The target was the ribosomal processing cysteine protease Prp from Clostridia.

Target sequence: MIWVTVVRTKDNQIRSFQVSGHAEYAESGQDIVCSAVSALTITTINALSMYTSQVFETDADEESGCITVNFTEPLNHDGELLVNSMILGLRTIENEYNDEYIHVDFREV

Starting antibody Fv, with heavy (HC) and light (LC) chains each numbered sequentially: VH: QVQLVQSGAEVKKPGASVKVSCKAFGYIFTDYNLHWVRQAPGQGLEWVGWIDPLVPDQKYAQKFQGRVTMTRDTSISTAYMELSRLRSDDTAVYYCARRGIEERSLYFDVWGQGTMVTVSS VL: DIQMTQSPSSVSASVGDRVTIACRASQDIRNSLNWYQQRPGKAPQLLIYAADNLESGVPSRFSGSGSGTDFTLTINSLQPEDFATYYCQQSYSTPWTFGGGTKLEIK

The predicted pose of the binder on its target:
């Protein structure tokens, strides 16, 4: 099961997101979903770094496959666009696989 | 306060259509899928389908394929369920319910008050 | 589709009694089992999620247990407001399915 957690403030500012993968549920369908989620997540992080001035930090745990991105400054326009595009894609994958392989969760701080 | 507020009761004739609304308050409407669940008088709960208001996307129970349409208007945080070619056995209370998530589990954490749809000749 | 079977279909009990309601899944659903309470004329309300977690605001006299295929809702020391219909529901695989309900009536 893949878990995506997006943390927002009360005024809807995204502060962080986390993507964690769990091979425990991996079979024929899990490999395809893991690849799609990884491509979206990694491309978004690389685009933030290469194409925008957005300030953020990443933490990756190789053992768990968990990636955390913390926005140490508020999302600028380009950062918000890229992160929202990633969320749209992740929700589309969640729906395509009937909630069986990935969940996207939103939390408020 | 998080809540779902549904439109009022409807009385319809067989063959007609009904459109029930569900307005969301107190949360970001596009963050959560909304499900529709119905309950015939004196009976249990029956799942109709869900809508993702963000993408958007929908899925319907096979029983309702071709007769149900779920839509939404994000500008007013409102979801709709339209059921066509009504029959007397469609008489039920129709609920909207928000799909919640906690501790790797999915559930219906917020329910609308229900909308009674009566189909009578 | 995963079939959910509740028993009993109804039970009569008195205030202060202990009641146990069973729910059985047609296949292993791990802990993906939720319990709802529906008072007469009202929408269902979440009581318990993931087999044994109480939703916020639910009294501690309610408890859930079980995993796999066999699940139990227990109500200790019934109160007047507990007379309602109770539904289990699996969220392991779509379509999500409900048990047939257990009506708890005052004796």
């Amino acid at each position: 099961m893949i878990w995506v957690t997006v943390v927002r403030t009360k005024d809807n500012q995204i502060r962080s997101f986390q993507v964690s993968g769990h091979a425990e549920y991996a079979e024929s369908g899990q490999d395809i979903v893991c690849s799609a989620v990884s491509a979206l997540t990694i491309t978004t992080i690389n685009a933030l770094s290469m194409y925008t001035s957005q300030v953020f930090e990443t933490d990756a745990d190789e053992e768990s496959g968990c990636i955390t991105v913390n926005f140490t400054e508020p999302l600028n326009h380009d950062g918000e666009l890229l992160v929202n595009s990633m969320i749209l894609g992740l929700r589309t994958i969640e729906n395509e696989y009937n909630d069986e392989y990935i969940h996207v969760d939103f939390r408020e701080v | 306060q998080v809540q779902l507020v549904q439109s009022g009761a409807e009385v319809k004739k067989p063959g007609a259509s009904v459109k029930v609304s569900c307005k969301a308050f107190g949360y970001i409407f596009t963050d959560y899928n909304l499900h529709w669940v119905r309950q015939a008088p004196g009976q249990g709960l029956e799942w109709v389908g869900w809508i993702d208001p963000l993408v958007p996307d929908q899925k319907y129970a096979q029983k309702f394929q071709g007769r149900v349409t779920m839509t939404r208007d994000t500008s007013i945080s409102t979801a709709y369920m339209e059921l066509s070619r009504l029959r007397s056995d469609d008489t039920a209370v129709y609920y909207c319910a928000r799909r919640g998530i906690e501790e790797r589990s999915l559930y219906f954490d917020v329910w609308g008050q229900g909308t009674m749809v009566t189909v009578s000749s | 589709d995963i079939q959910m079977t509740q028993s009993p279909s109804s039970v009569s009990a008195s205030v202060g009694d202990r009641v146990t309601i069973a729910c059985r899944a047609s296949q292993d659903i791990r802990n993906s089992l939720n319990w709802y309470q529906q008072r007469p004329g009202k929408a269902p309300q979440l009581l318990i999620y993931a087999a044994d977690n109480l939703e916020s605001g639910v009294p501690s006299r309610f408890s859930g247990s079980g995993s796999g295929t066999d699940f139990t809702l227990t109500i200790n020391s019934l109160q007047p407001e507990d007379f309602a219909t109770y539904y289990c529901q699996q969220s392991y695989s779509t379509p999500w399915t409900f048990g047939g309900g257990t009506k708890l009536e005052i004796k």

All structures and binding effects described here were predicted by computation, not measured.

## Trial 1

HC Thr30Ala with HC Arg104Phe ranked worse than the starting design, which remained the running best. HC Ala30 kept the backbone hydrogen bond to target Arg91, and HC Phe104 still lay against target Trp3. HC Ile28 lost target Arg8 while HC Val55 reached target Thr92, but these shifts did not clearly explain the decline.

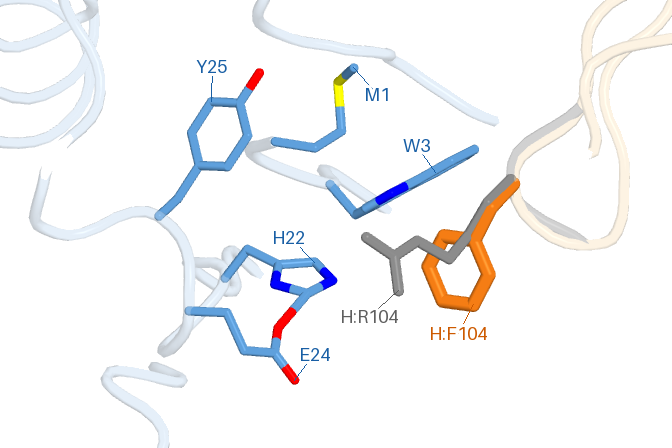
HC Arg104Phe near target Trp3, His22, Glu24 and Tyr25, with the old side chain gray, the new one orange and target residues blue. Only one of the repeated predictions is pictured each time, with dashes for its possible hydrogen bonds; the text goes by what most predictions agree on, which may be fewer bonds.

## Trial 2

HC Asn33Tyr and HC Asp52Asn together ranked better and were carried forward. HC residue 33 exchanged hydrogen bonds to target Arg91 and Asn95 for packing against Glu94 and Asp99. HC Asn52 replaced the salt bridge to target Arg91 with a hydrogen bond and kept its hold on Asn95, to which HC Asp57 now also bonded. The pair plausibly added buried surface while preserving polar contact with the target helix.

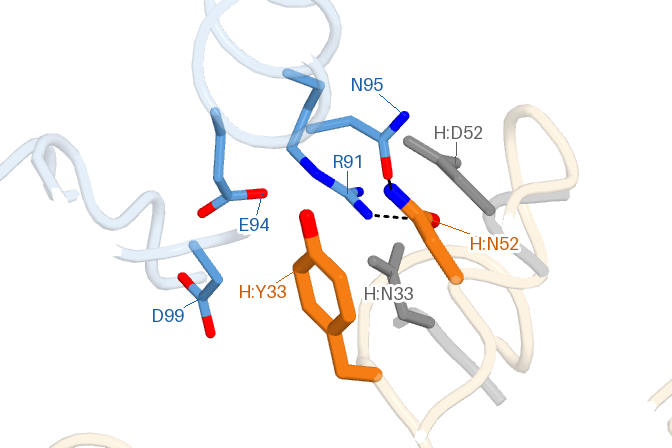
HC Asp52Asn and Asn33Tyr with target Arg91, Glu94, Asn95 and Asp99.

## Trial 3

With HC Tyr32Lys and HC Arg104His, the design ranked about level with the running best, and neither change was kept. HC Tyr32 had only grazed target Phe106, whereas lysine bonded to its backbone and formed a salt bridge with target Asp105. HC His104 preserved arginine's contacts with target Trp3 and Ser20. Losses elsewhere, including the hydrogen bond from HC Asn52 to target Asn95, may have offset the gains.

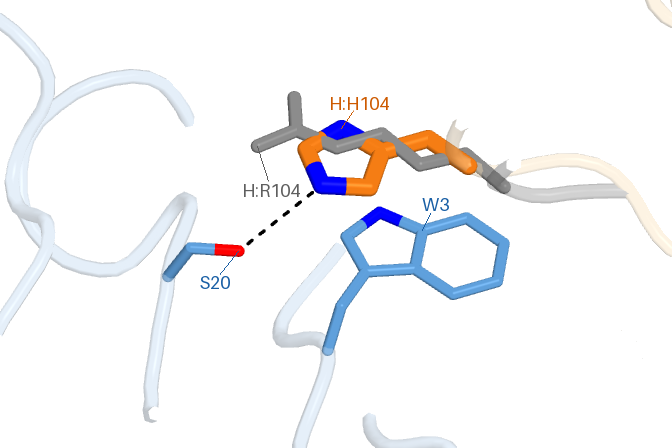
HC Arg104His with target Trp3 and Ser20.

## Trial 4

The pairing of HC Tyr32Leu and LC Thr94Asp ranked far worse and was discarded. HC residue 32 remained marginal to the interface. LC Thr94 had hydrogen-bonded to target Glu100; aspartate lost that bond and may have been repelled by the glutamate. HC Arg99 and Ile101 also lost contacts around target Asp99, His103 and Val104.

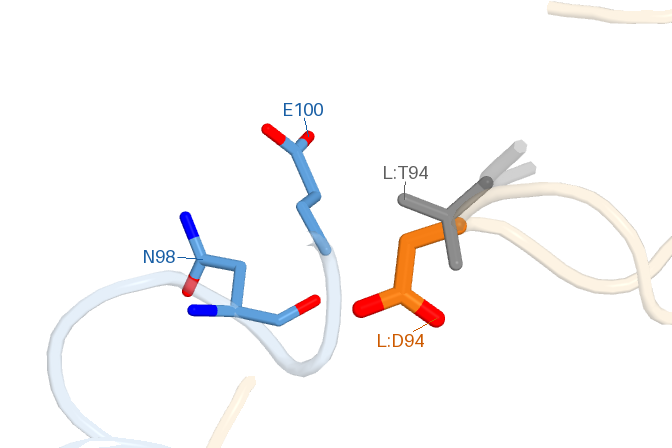
LC Thr94Asp with target Asn98 and Glu100.

## Trial 5

HC Asp31Gln plus HC Asp57Leu ranked far worse than the running best. HC Asp31 had formed a salt bridge with target Arg8 and rested on Phe106, while HC Asp57 had hydrogen-bonded to target Asn95. The variant could not be placed reliably, so its contacts were unknown, although removing both carboxylates probably sacrificed useful polar interactions.

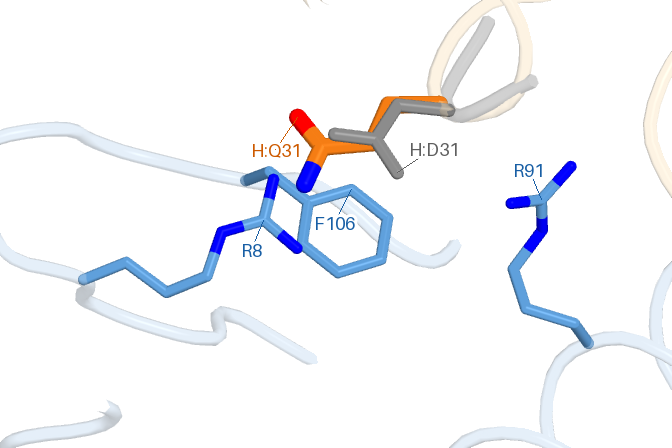
HC Asp31Gln, overlaid on the earlier design's pose, with target Arg8, Arg91 and Phe106.

## Trial 6

HC Thr30Leu and HC Arg99Lys left the ranking essentially unchanged and were not retained. The bond from HC residue 30 to target Arg91 again survived, as expected for a backbone interaction. HC Lys99 kept the salt bridge to target Asp99, lost arginine's links to Glu94 and the Val104 backbone, and bonded to His103. Either cation therefore seemed acceptable beside this acidic patch.

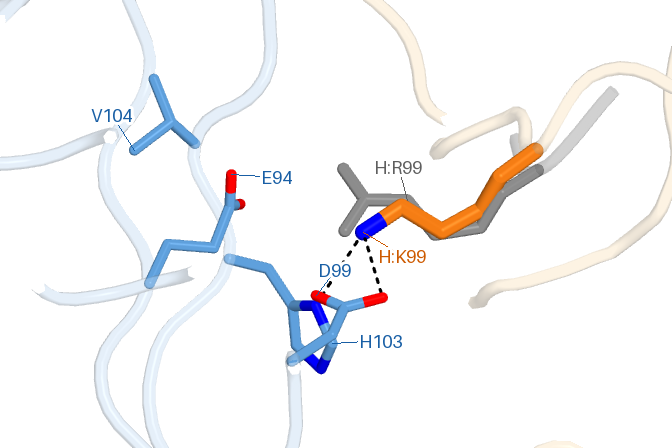
HC Arg99Lys with target Glu94, Asp99, His103 and Val104.

## Trial 7

A variant carrying HC Asp57Gly and HC Arg104His ranked worse and was set aside. Glycine gave up the hydrogen bond and packing against target Asn95, and HC Asn52 also lost its bond there. HC His104 stayed on target Trp3 but no longer bonded to Ser20. Either site could have contributed to the decline.

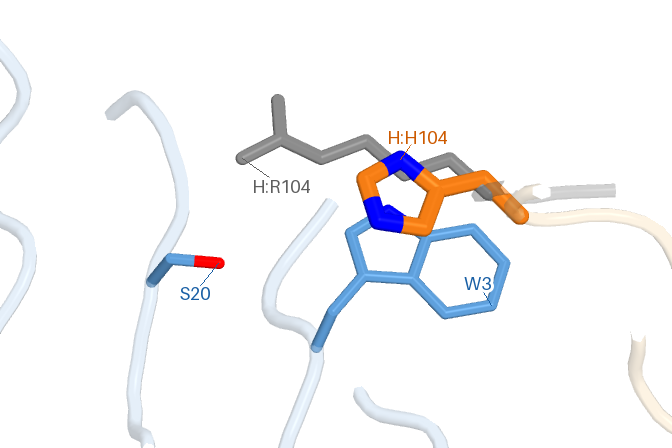
HC Arg104His beside target Trp3 and Ser20.

## Trial 8

Combining HC Leu54Gln with HC Ile101Phe gave a design that ranked far worse than the running best. HC Leu54 had lain along target Arg91, and HC Ile101 had nestled among target Trp3, His103 and Asp105. No dependable binding geometry emerged. Glutamine may have been too polar for the first site, or phenylalanine too bulky for the second.

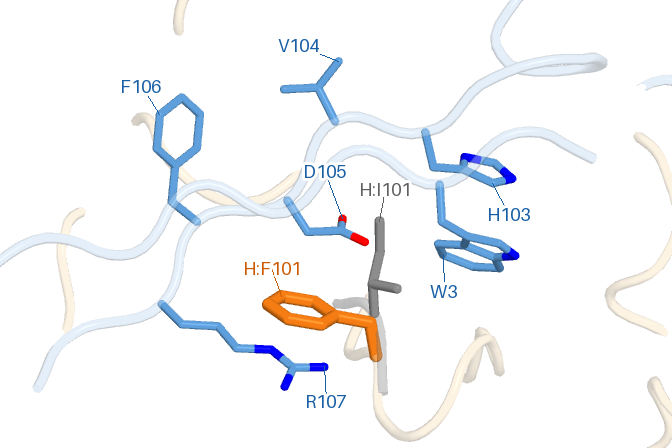
HC Ile101Phe with target Trp3 and His103 through Arg107.

## Trial 9

HC Tyr32Lys with HC Leu54Phe ranked better, and both changes entered the running best. As in trial 3, HC Lys32 engaged target Asp105 and the Phe106 backbone. HC Phe54 covered target Leu88 as well as Arg91, suggesting that a larger nonpolar side chain suited this helix face. HC Tyr33 gained a hydrogen bond to target Glu94, while HC Asn52 and Asp57 lost theirs to target Arg91 and Asn95, respectively. Neither change was tested alone.

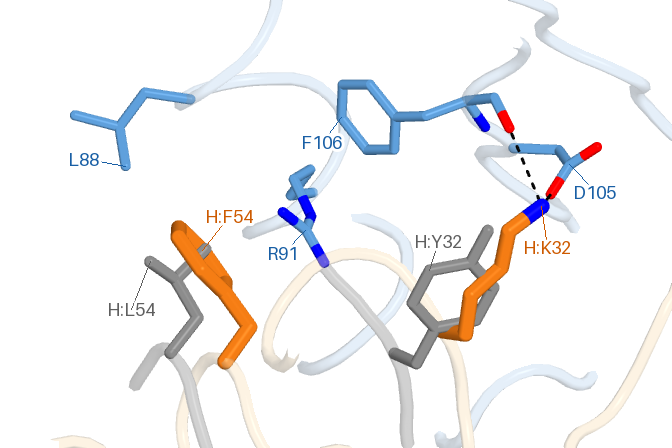
HC Leu54Phe and Tyr32Lys with target Leu88, Arg91, Asp105 and Phe106.

## Trial 10

HC Gln58Thr and HC Arg104His ranked about the same as the running best, which stood. Neither residue at HC position 58 made lasting contact with the target. Histidine reproduced arginine's packing on target Trp3 and hydrogen bond to Ser20, consistent with the even result.

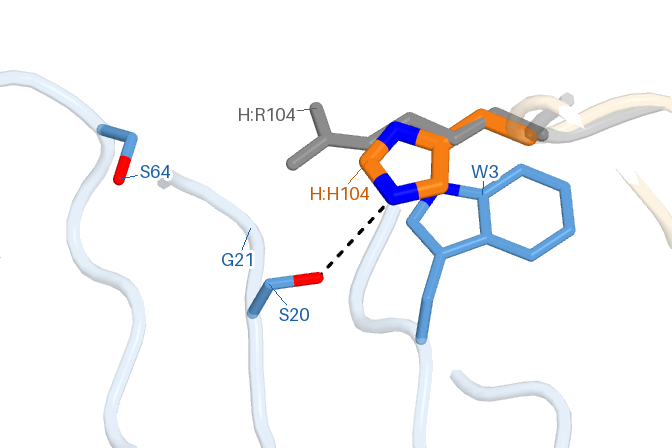
HC Arg104His with target Trp3, Ser20, Gly21 and Ser64.

## Trial 11

After HC Trp50Ile and HC Leu106Tyr, the design ranked far worse and was dropped. HC Trp50 had spanned target Asn98 and Asp99, which the smaller isoleucine apparently could not reach. HC Tyr106 gained a hydrogen bond to target His103 but lost leucine's contact with Trp3. The salt bridge between HC Lys59 and target Glu100 also disappeared.

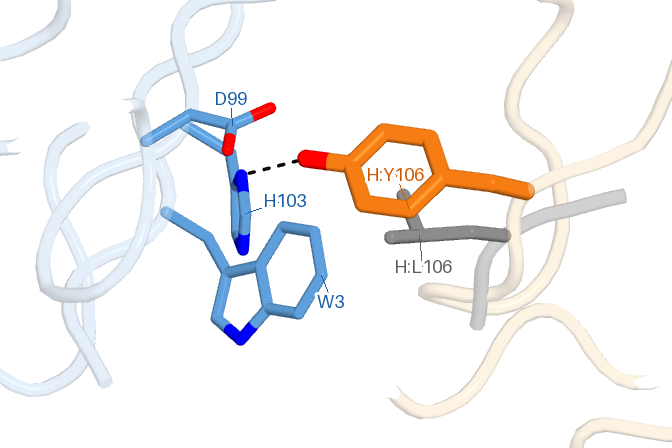
HC Leu106Tyr with target Trp3, Asp99 and His103.

## Trial 12

HC Phe54Lys together with HC Arg99Gln ranked far worse, leaving the running best in place. The modelled complex was too uncertain to assign contacts. Lysine would have put a positive charge where phenylalanine had covered target Leu88 and Arg91, and neutral glutamine could not have maintained the salt bridge to target Asp99.

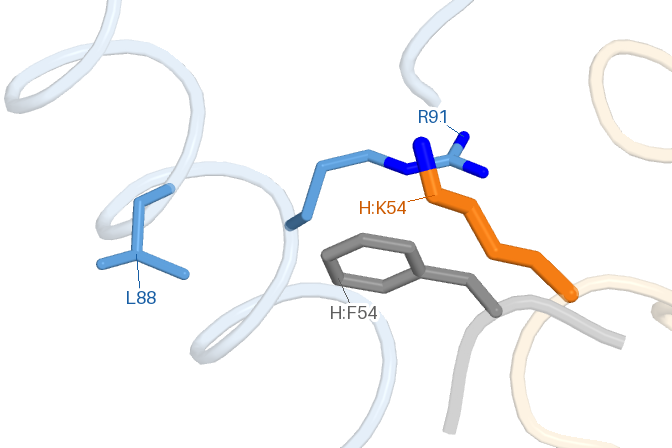
HC Phe54Lys with target Leu88 and Arg91.

## Trial 13

The changes HC Ser105Thr and LC Arg30Ser ranked on a par with the running best and were not adopted. HC residue 105 only brushed target Trp3 in either form, and LC residue 30 had no persistent contact before or after. HC Ile101 regained target His103 without evident benefit.

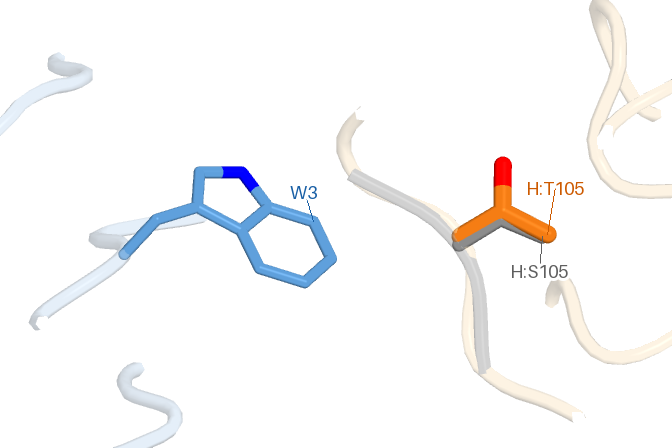
HC Ser105Thr with target Trp3.

## Trial 14

HC Arg104Tyr paired with HC Tyr107Pro ranked worse and was not kept. HC Tyr104 still leaned on target Trp3 but lacked the hydrogen bond to Ser20. HC residue 107 made no stable target contact, although proline might have altered its loop, CDR-H3. Elsewhere, some contacts formed, but HC Trp50 lost target Asp99.

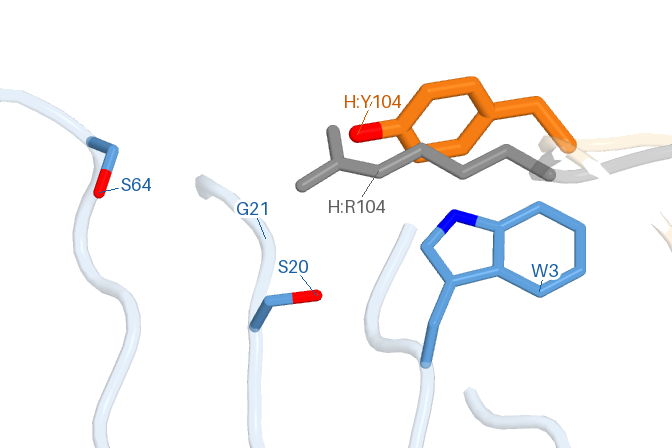
HC Arg104Tyr with target Trp3, Ser20, Gly21 and Ser64.

## Trial 15

With HC Phe54Tyr and HC Ser105Lys, the variant ranked far worse than the running best. HC Tyr54 kept target Arg91 but lost Leu88, perhaps because its hydroxyl suited that nonpolar surface poorly. HC Lys105, like serine, scarcely met target Trp3. So small a difference in contacts did not explain the size of the drop.

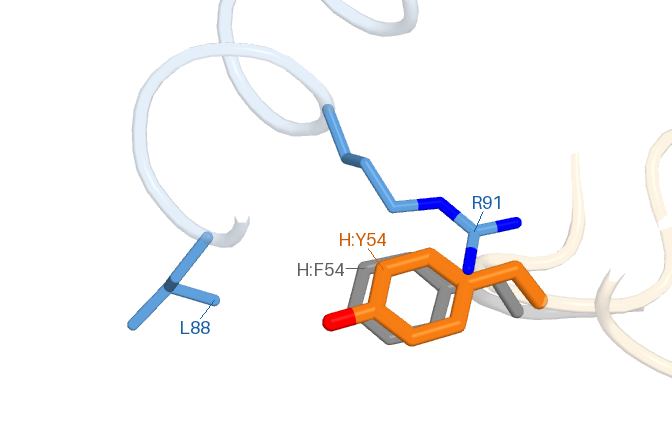
HC Phe54Tyr with target Leu88 and Arg91.

## Trial 16

HC Val55Leu and HC Ser105Thr ranked better and were both retained. HC Leu55 sat against target Asn95 as valine had, and HC Thr105 remained at the fringe of target Trp3. HC Phe54 gained a backbone hydrogen bond to target Asn95, and HC Ile101 regained target His103. The latter contact and HC Thr105 had brought no gain in trial 13, so leucine may have helped seat its loop, though it was not tested alone.

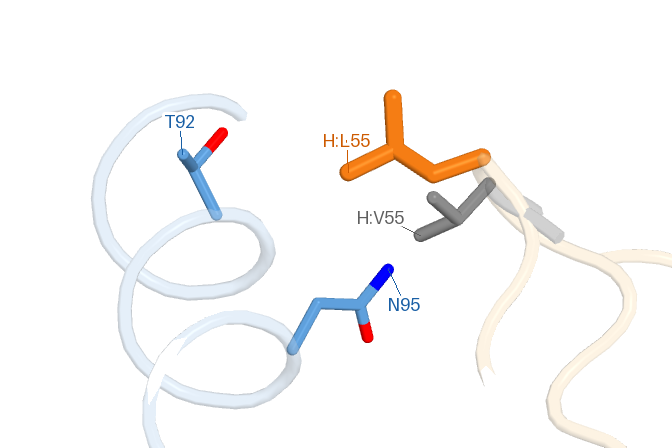
HC Val55Leu with target Thr92 and Asn95.

## Final design and target preferences

The design from trial 16 was the best overall and ranked far better than the start, with a confidently predicted interface. It carried HC Tyr32Lys, Asn33Tyr, Asp52Asn, Leu54Phe, Val55Leu and Ser105Thr, and an unchanged LC.

Final sequence: VH: QVQLVQSGAEVKKPGASVKVSCKAFGYIFTDKYLHWVRQAPGQGLEWVGWINPFLPDQKYAQKFQGRVTMTRDTSISTAYMELSRLRSDDTAVYYCARRGIEERTLYFDVWGQGTMVTVSS VL: DIQMTQSPSSVSASVGDRVTIACRASQDIRNSLNWYQQRPGKAPQLLIYAADNLESGVPSRFSGSGSGTDFTLTINSLQPEDFATYYCQQSYSTPWTFGGGTKLEIK

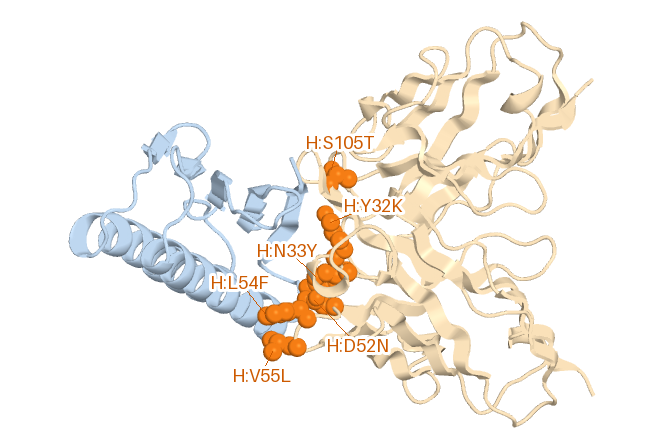
The whole final complex, with the target pale blue, the binder pale orange and side chains that differ from the start as orange spheres.

Along the target helix and adjoining loop, the predictions favored broad packing supported by hydrogen bonds. HC Phe54 covered target Leu88 and Arg91, HC Tyr33 engaged target Glu94 and Asp99, and HC Trp50 lay over target Asn98 and Asp99. HC Asn52, Leu55 and Asp57 surrounded target Asn95.

On the strands, they favored aliphatic HC Ile101 and Leu106 against target Trp3 and His103. HC position 104 accepted arginine or histidine, which could both contact target Trp3 and bond to Ser20. Complementary charges completed the interface: HC Asp31 and Glu102 paired with target Arg8 and Arg107, and HC Lys32, Lys59 and Arg99 with target Asp105, Glu100 and Asp99, respectively.

Because changes came in pairs, individual liabilities remained inferences. The predictions disfavored designs with a polar or charged group at HC 54, a smaller residue at HC 50, aromatic rings at HC 101 or 106, or phenylalanine or tyrosine at HC 104. They also favored keeping the charges at HC 31, 57 and 99, and avoiding an acid at LC 94 near target Glu100.